The target is a filamentous hemagglutinin family outer membrane protein from Pseudomonadota.

Target sequence, possibly a single domain: MLKRLGDGFYEQRLIREQVVALTGQRYLDGYSNDEEQFKALMDAGIAFGKQYNLTPGVALTAEQMALLTGDIVWLVNTTVTLPDGSTQTVQVPQVYARVKTR

Starting antibody Fv, with its heavy (HC) and light (LC) chains each numbered sequentially: VH: EVQLVESGGGLVQPGGSLRLSCAASGFTIALTLNHWVRKAPGKGLEWVARIEALIPITRYADSVKGRFTISADTSKNTAYLQMNSLRAEDTAVYYCSRENPEKDELLDYWGQGTLVTVSS VL: DIQMTQSPSSLSASVGDRVTITCRASQDDYNWFAWYQEKPGKAPKLLIYSADTLESGVPSRFSGSRSGTDFTLTISSLQPEDFATYYCQQDYSDILTFGQGTKVEIK

This is the structural model for those sequences.
């Protein structure tokens, strides 16, 4: 059962949850609601993937993450093993944020 | 039929450990959020922890941070609460509950609870 | 940490009475507010979600409303099976907070 996560409320939730985990706040700087944050980060991810000719659905490598100049969301194919032994692949929005350390 | 069945409760000394299990049926925990909520004797409901299994992401109440760990095994359709460094105030009935993120419902299904008694 | 102030802590009422329970949230979390019913020896049961939407199978005598950060559960005509403890709950930044509970007792 492949769930579409590209433009749904679940995707917005998953992005917000990751932002809270990374920063302690619901929104990255510059956003005031889930929809703004979702759209901006997804658009940035599309632009980043196009700029560097990245493979859709494949998580960023450490080398690719080093190319980031801003925060993005990238859809990553995630496989879940179900109780009957079968697998299901879901496209999961992954937040890649630049770590702002000293 | 959606069901959640908690297990693993019992009597334990302060400082001890217990692992609770929440076996789900009628839905997959891979596509929902799993919560633990407790009710101590003479007290109200207190949210304890939550897991989203896809990323995954966990959240904890401040009262249990650093002592409790929530986890999930989607192949067994089971969530777990590992409770370490238990204290008398952790004595409670522990409920497992489901949240469906595609709906505006928060905790729509609950198990019957498992009792944890922390007593010296 | 989010605070939910639920009142009253208890009330006594007769069958047929209109009962009102209130919660005040310390922060606004649009559409992430719920009411639960708990009876002795049973798991809590979701009554109302999104502040004002009845869960399937819940009698229409239950209703919820919202005014800013004030949330209200109303039982229009109390029935014998409604004697229970009621909790409000809010989800803010993926942290759930319950009110202290309101015990509704037979007069």

All structures and binding outcomes here are computed predictions rather than measurements.

## HC 59 and LC 92

The first mutant changes HC Arg59 to Lys and LC Tyr92 to Trp, residues that only graze target Val20 and Arg26, respectively. True or false: it is predicted to bind less tightly than the starting design?

False; predicted binding is roughly equal, and the starting design stays. HC Lys59 still grazes target Val20, while LC Trp92 finds no lasting contact. Both swaps are conservative and probably too peripheral to matter.

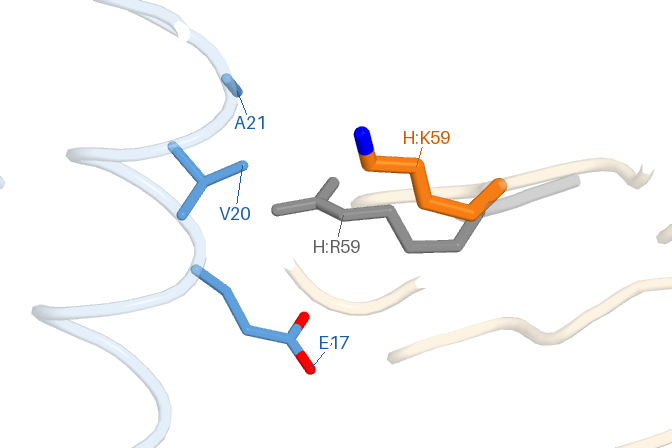
HC Arg59 to Lys, with the old side chain gray, the new one orange, and target Glu17, Val20 and Ala21 blue. In every panel, a dashed line is a polar contact in that particular model; only those that persist from model to model count as bonds in the text.

## HC 55, 59 and 102

Next come HC Ile55 to Leu, HC Arg59 to Tyr and HC Glu102 to Tyr. The isoleucine rests on target Gln18, the arginine skims Val20, and the glutamate has no regular partner. Is this likely to harm binding?

No, it is predicted to be neutral and is set aside. HC Leu55 adds target Leu14, HC Tyr59 meets Glu17 and Val20, and HC Tyr102 reaches Phe9. Packing lost elsewhere, including HC Leu54 against target Val92, may offset these gains.

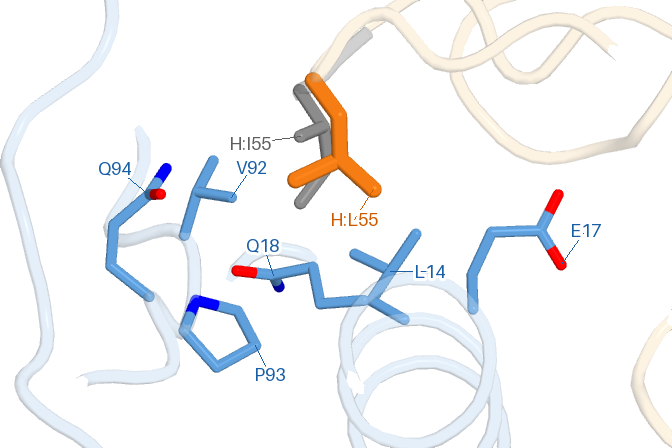
HC Ile55 to Leu beside target Leu14, Gln18 and Val92.

## HC 28 and 55

HC Thr28 brushes target Leu82, and HC Ile55 leans on Gln18. Does changing HC Thr28 to Ala and HC Ile55 to Thr improve complementarity?

No, predicted binding worsens. The mutant cannot be placed reliably on the target, so contacts offer no explanation, though HC 55 may prefer a nonpolar side chain.

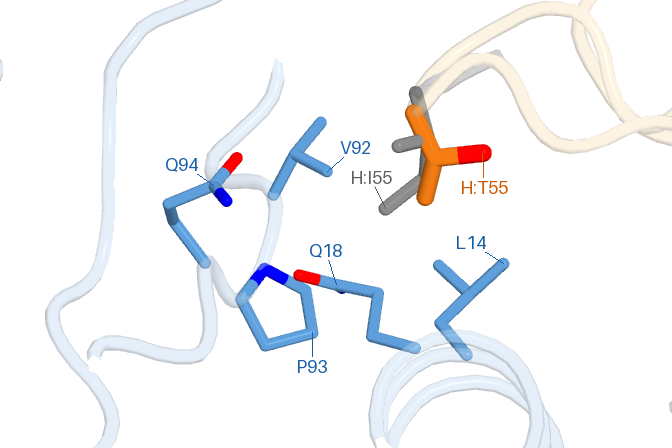
HC Ile55 to Thr near target Leu14 and Gln18.

## HC 54 and 102

HC Leu54 nestles against target Tyr10 and Val92, while HC Glu102 lacks a steady partner. With HC Leu54 to Phe and HC Glu102 to Arg, does the antibody gain or lose affinity?

It loses a great deal of predicted affinity, and no trustworthy complex emerges. The phenyl ring might crowd the leucine's site, but the charge reversal could also contribute.

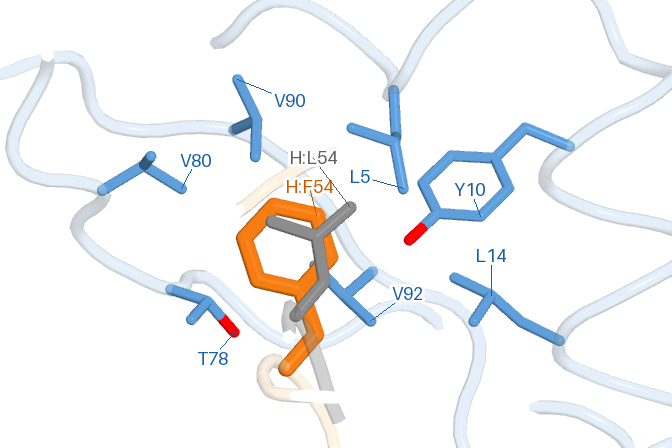
HC Leu54 to Phe among target Leu5, Tyr10, Val90 and Val92.

## HC 30 and LC 94

HC Ala30 touches target Val80. LC Asp94 forms salt bridges with target Arg13 and Arg16 but sits near the like-charged Glu17. What verdict would you give HC Ala30 to Leu with LC Asp94 to Ser?

Favorable; predicted binding goes up, making this the best design so far. HC Leu30 spans target Leu5 and Val80 and makes a backbone hydrogen bond to Tyr10. LC Ser94 hydrogen-bonds to target Glu17 and contacts Val20. Added hydrophobic burial and relieved repulsion may together outweigh the lost salt bridges.

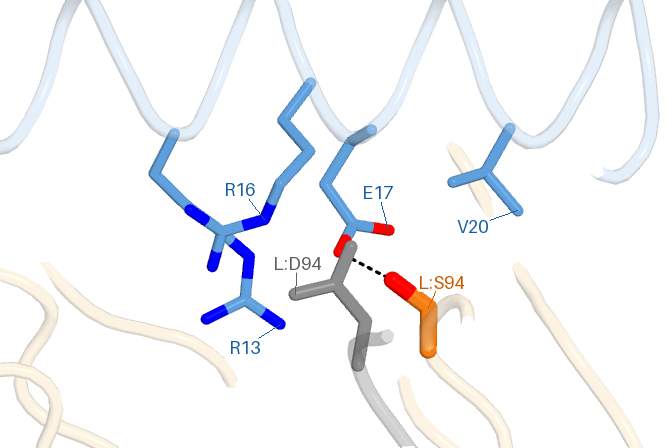
LC Asp94 to Ser beside target Arg13, Arg16, Glu17 and Val20.

## HC 57 and 102

HC Ile57 lies across target Glu17 and Gln18, and HC Glu102 now touches Phe9, near Asp7. If HC Ile57 to Lys and HC Glu102 to His went in, would the complex be more or less stable?

Much less stable, by prediction, so neither is kept. Without a dependable structure the cause is uncertain, though long, charged lysine may fit poorly where a branched residue met the helix.

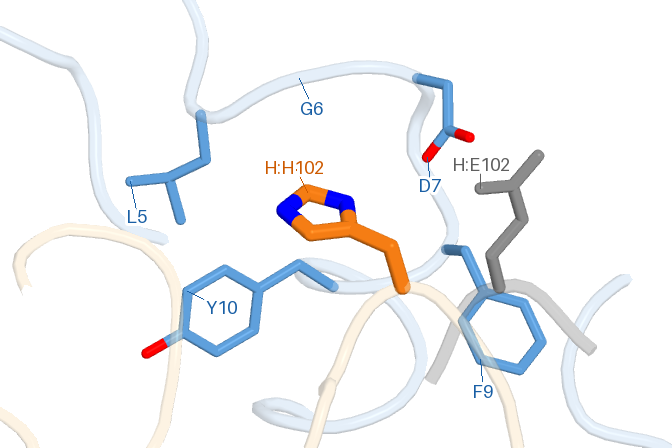
HC Glu102 to His near target Asp7, Phe9 and Tyr10.

## HC 28, 55 and 57

This mutant combines HC Thr28 to Met, HC Ile55 to Val and HC Ile57 to Thr. The first position grazes target Pro83, the second now only skims the surface around Leu14 and Gln18, and the third covers Glu17 and Gln18. True or false: it is expected to bind less tightly than the best design so far?

False; it is predicted to bind more tightly, and all three carry forward. HC Met28 settles against target Pro83, HC Val55 against Leu14 and Gln18, and HC Thr57 keeps its predecessor's partners. Longer reach at HC 28 and less bulk against the helix may both help.

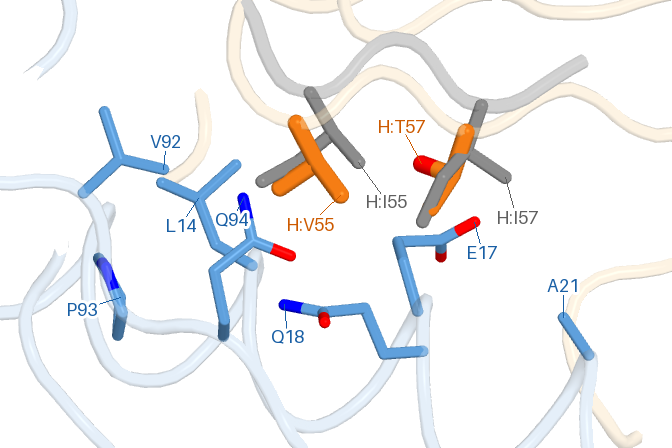
HC Ile55 to Val and HC Ile57 to Thr beside target Leu14, Glu17 and Gln18.

## HC 52 and 55

HC Glu52 contacts target Tyr10 and Leu14, and HC Val55 contacts Leu14 and Gln18. Do HC Glu52 to His and HC Val55 to Ile improve the fit?

No, modelled binding worsens. HC Ile55 keeps the same partners, but HC His52 loses target Tyr10, and LC Ser94 loses its hydrogen bond to Glu17. The histidine is a plausible cause, although the larger isoleucine may share the blame.

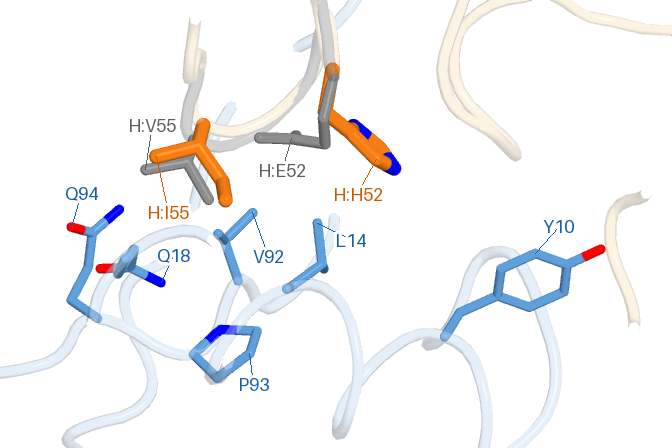
HC Val55 to Ile and HC Glu52 to His near target Tyr10, Leu14 and Gln18.

## HC 31 and LC 93

HC Leu31 sits against target Leu2 and Leu5, while LC Ser93 lightly touches Val20, Gly24 and Arg26. Do HC Leu31 to Gly and LC Ser93 to Tyr gain or lose affinity?

They gain predicted affinity and join the best design so far. HC Gly31 takes over the backbone hydrogen bond to target Tyr10 from HC Leu30. That tyrosine also regains a hydrogen bond from HC Glu52 and packing from HC Leu54. LC Tyr93 merely brushes target Gly24, so glycine may be letting the loops settle, though its effect is not isolated.

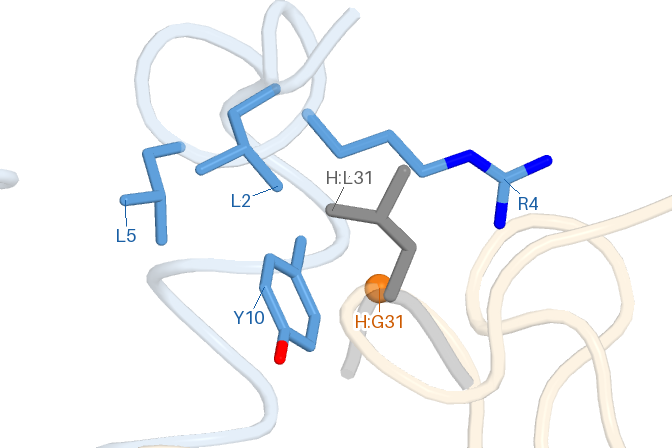
HC Leu31 to Gly near target Leu2, Leu5 and Tyr10.

## HC 31, HC 100 and LC 30

Consider HC Gly31 to Leu, HC Asn100 to Asp and LC Tyr30 to Asp. Of the old residues, only the glycine consistently engages the target, at Tyr10. What is your verdict?

Neutral; computed binding is flat, and nothing is adopted. Neither aspartate finds a partner. HC Leu31 meets target Arg4 and Leu5, and HC Leu30 recovers its backbone bond to Tyr10. Glycine therefore seems dispensable in this combination.

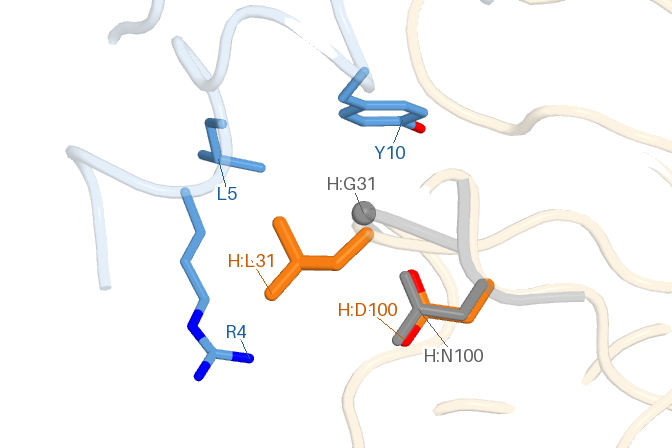
HC Gly31 to Leu and HC Asn100 to Asp with target Arg4, Leu5 and Tyr10.

## HC 101 and LC 93

HC Pro101 lies against target Phe9 and Tyr10, and LC Tyr93 skims Gly24. Would HC Pro101 to Leu and LC Tyr93 to Arg make the complex more or less stable?

About equally stable in the prediction, so the design stays put. Both new residues keep those contacts, suggesting that leucine can also cover the aromatic rings and that LC 93 is permissive.

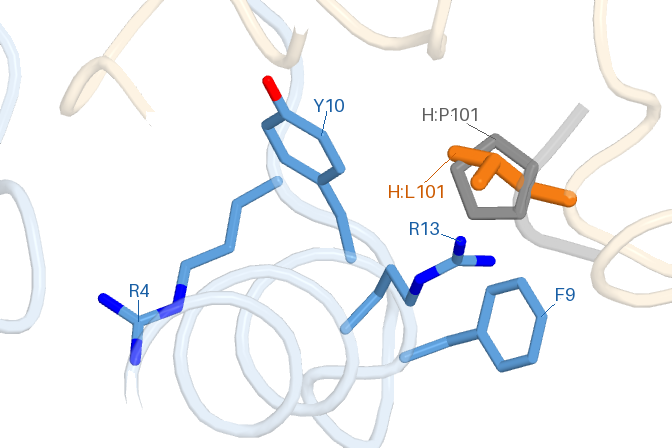
HC Pro101 to Leu beside target Phe9 and Tyr10.

## HC 33 and LC 93

Now HC Leu33 to Pro accompanies LC Tyr93 to Arg. The leucine presses against target Arg13 and Glu17, while the tyrosine grazes Gly24. True or false: predicted binding weakens?

True, and by a lot. HC Pro33 keeps target Arg13 but loses Glu17, and the hydrogen bonds from HC Gly31 and HC Glu52 to Tyr10 disappear. LC Arg93 remains peripheral and was tolerated before, so proline probably disturbs the loop.

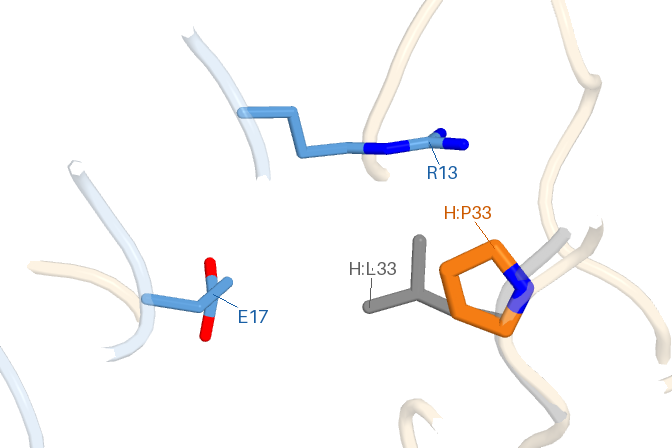
HC Leu33 to Pro beside target Arg13 and Glu17.

## HC 28, 32 and 33

HC Met28 rests on target Pro83, HC Thr32 brushes Tyr10, and HC Leu33 covers Arg13 and Glu17. Are HC Met28 to Asp, HC Thr32 to Asn and HC Leu33 to Ser likely to be harmful?

Yes, they are predicted to be very harmful. HC Asp28 keeps target Pro83 and bonds to the Met1 backbone, HC Asn32 grazes Arg4, and HC Ser33 hydrogen-bonds to Arg13. These polar contacts may be poor substitutes for leucine's packing.

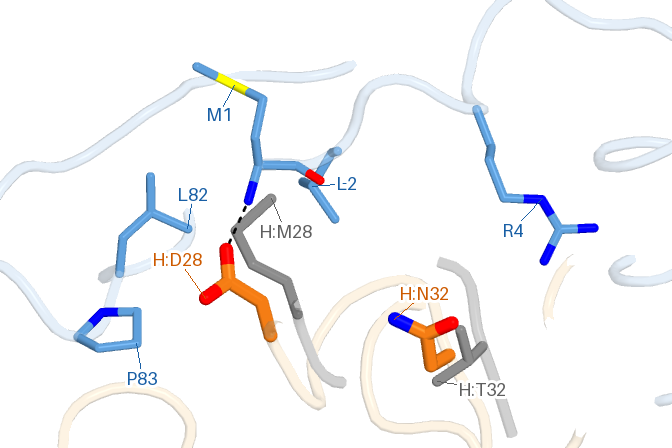
HC Met28 to Asp and HC Thr32 to Asn near target Met1, Arg4 and Pro83.

## HC 99 and 101

HC Glu99 forms a salt bridge with target Arg13, and HC Pro101 contacts Phe9 and Tyr10. Do HC Glu99 to Ala and HC Pro101 to Leu improve complementarity?

No, predicted binding worsens sharply, leaving no reliable structure. Since HC Leu101 was tolerated earlier, removing the salt bridge is the likelier cause.

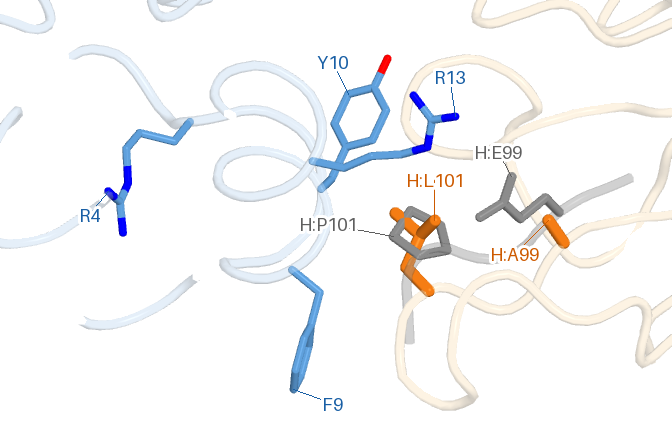
HC Pro101 to Leu and HC Glu99 to Ala near target Phe9, Tyr10 and Arg13.

## HC 33 and 55

HC Leu33 meets target Arg13 and Glu17, and HC Val55 meets Leu14 and Gln18. With HC Leu33 to Trp and HC Val55 to Trp, is affinity gained or lost?

Predicted affinity falls steeply. HC Trp33 adds target Tyr10 and Leu14, and HC Trp55 reaches Val92 and Gln94. However, HC Gly31 and HC Leu54 lose their hold on target Tyr10, suggesting that the large rings displace their neighbors.

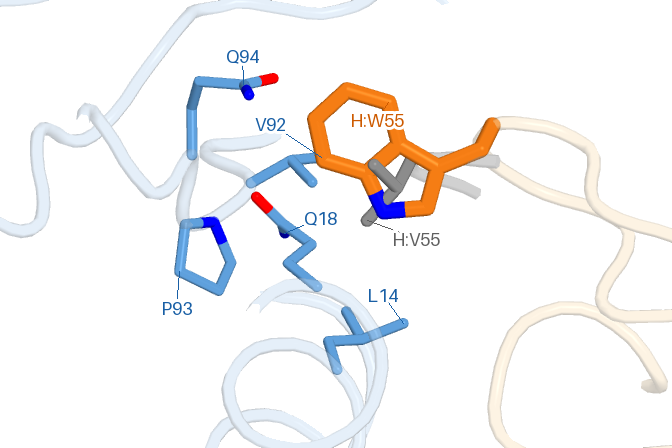
HC Val55 to Trp near target Gln18, Val92 and Gln94.

## HC 31 and 32

HC Gly31 makes a backbone hydrogen bond to target Tyr10, which HC Thr32 just brushes. How would you judge HC Gly31 to Leu with HC Thr32 to Asp?

Strongly unfavorable for predicted binding. HC Leu31 contacts target Leu2 and HC Asp32 grazes Tyr10, which loses its hydrogen bonds and its packing with HC Leu54. Leucine was tolerated here before, so suspicion falls on the new charge.

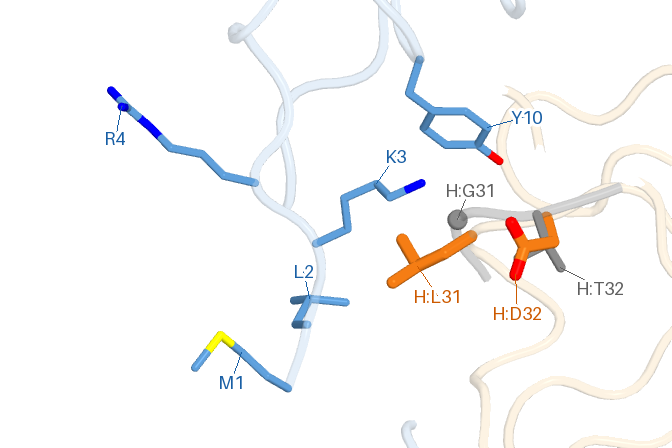
HC Gly31 to Leu and HC Thr32 to Asp near target Leu2, Arg4 and Tyr10.

## HC 33 and 57

HC Leu33 and HC Thr57 share target Glu17 and also touch Arg13 and Gln18, respectively. Would HC Leu33 to Ala and HC Thr57 to Ile leave the complex more or less stable?

Far less stable, as modelled. HC Ile57 keeps both partners, but HC Ala33 hardly reaches target Arg13, and contacts around Tyr10 fall away. Earlier designs accommodated the isoleucine, so alanine is probably too short.

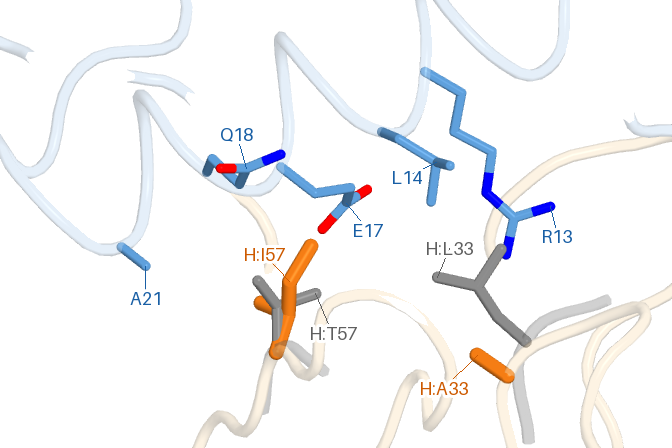
HC Thr57 to Ile and HC Leu33 to Ala beside target Arg13, Glu17 and Gln18.

## HC 54 and LC 91

HC Leu54 sits among target Leu5, Tyr10, Val90 and Val92, and LC Asp91 forms a salt bridge with Arg26. True or false: HC Leu54 to Arg with LC Asp91 to Tyr is predicted to bind less tightly?

True, far less tightly, and its placement is uncertain. Putting a charge into a hydrophobic patch or removing the salt bridge could each explain it.

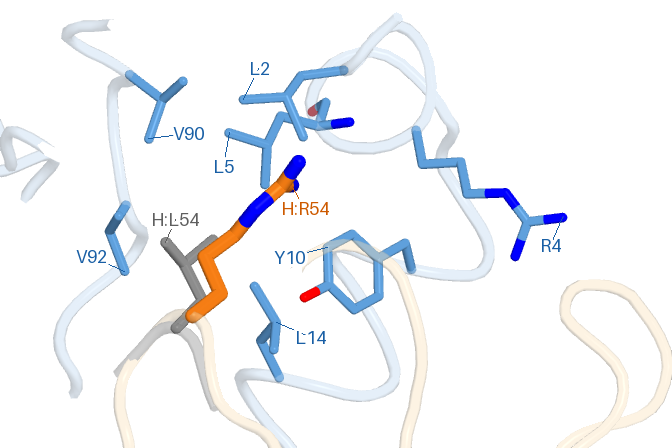
HC Leu54 to Arg, laid onto the earlier design's pose, among target Leu5, Tyr10, Val90 and Val92.

## What this target wants

The best design overall is predicted to bind far better than the start. It carries HC Thr28 to Met, HC Ala30 to Leu, HC Leu31 to Gly, HC Ile55 to Val, HC Ile57 to Thr, LC Ser93 to Tyr and LC Asp94 to Ser.

Its sequence: VH: EVQLVESGGGLVQPGGSLRLSCAASGFMILGTLNHWVRKAPGKGLEWVARIEALVPTTRYADSVKGRFTISADTSKNTAYLQMNSLRAEDTAVYYCSRENPEKDELLDYWGQGTLVTVSS VL: DIQMTQSPSSLSASVGDRVTITCRASQDDYNWFAWYQEKPGKAPKLLIYSADTLESGVPSRFSGSRSGTDFTLTISSLQPEDFATYYCQQDYYSILTFGQGTKVEIK

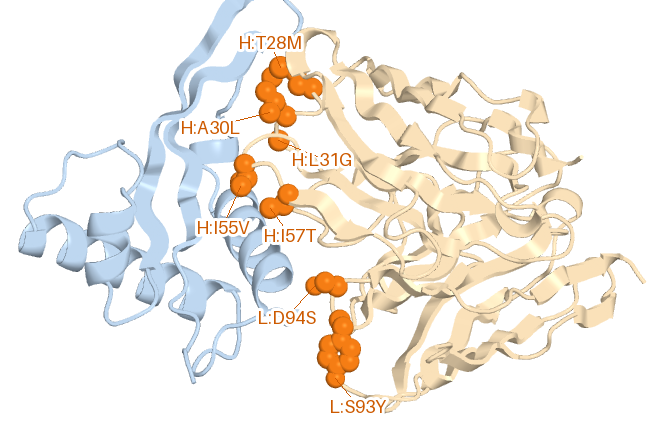
The final complex, with the target pale blue, the binder pale orange and side chains that differ from the start as orange spheres.

Because mutations came in groups, preferences at single positions are inferences. The predictions favor nonpolar side chains at HC 28, 30 and 54, facing target Pro83, Val80 and the patch around Tyr10. Along the target helix, they favor leucine at HC 33, compact branched residues at HC 55 and 57, and a small neutral one at LC 94.

They also favor keeping the polar anchors: HC Glu52 and HC Gly31 at target Tyr10, acidic HC 99, 104 and 105 at Arg13 and Arg16, and LC Asp91 at Arg26. The salt bridge from HC Arg50 to target Glu17 and the framework hydrogen bonds to Thr81 persist but go untested.

HC 59, HC 101 and LC 93 appear to allow some variety. The predictions argue against replacing HC Leu33, adding charge at HC 32 or 54, and putting bulky rings at HC 54 or 55.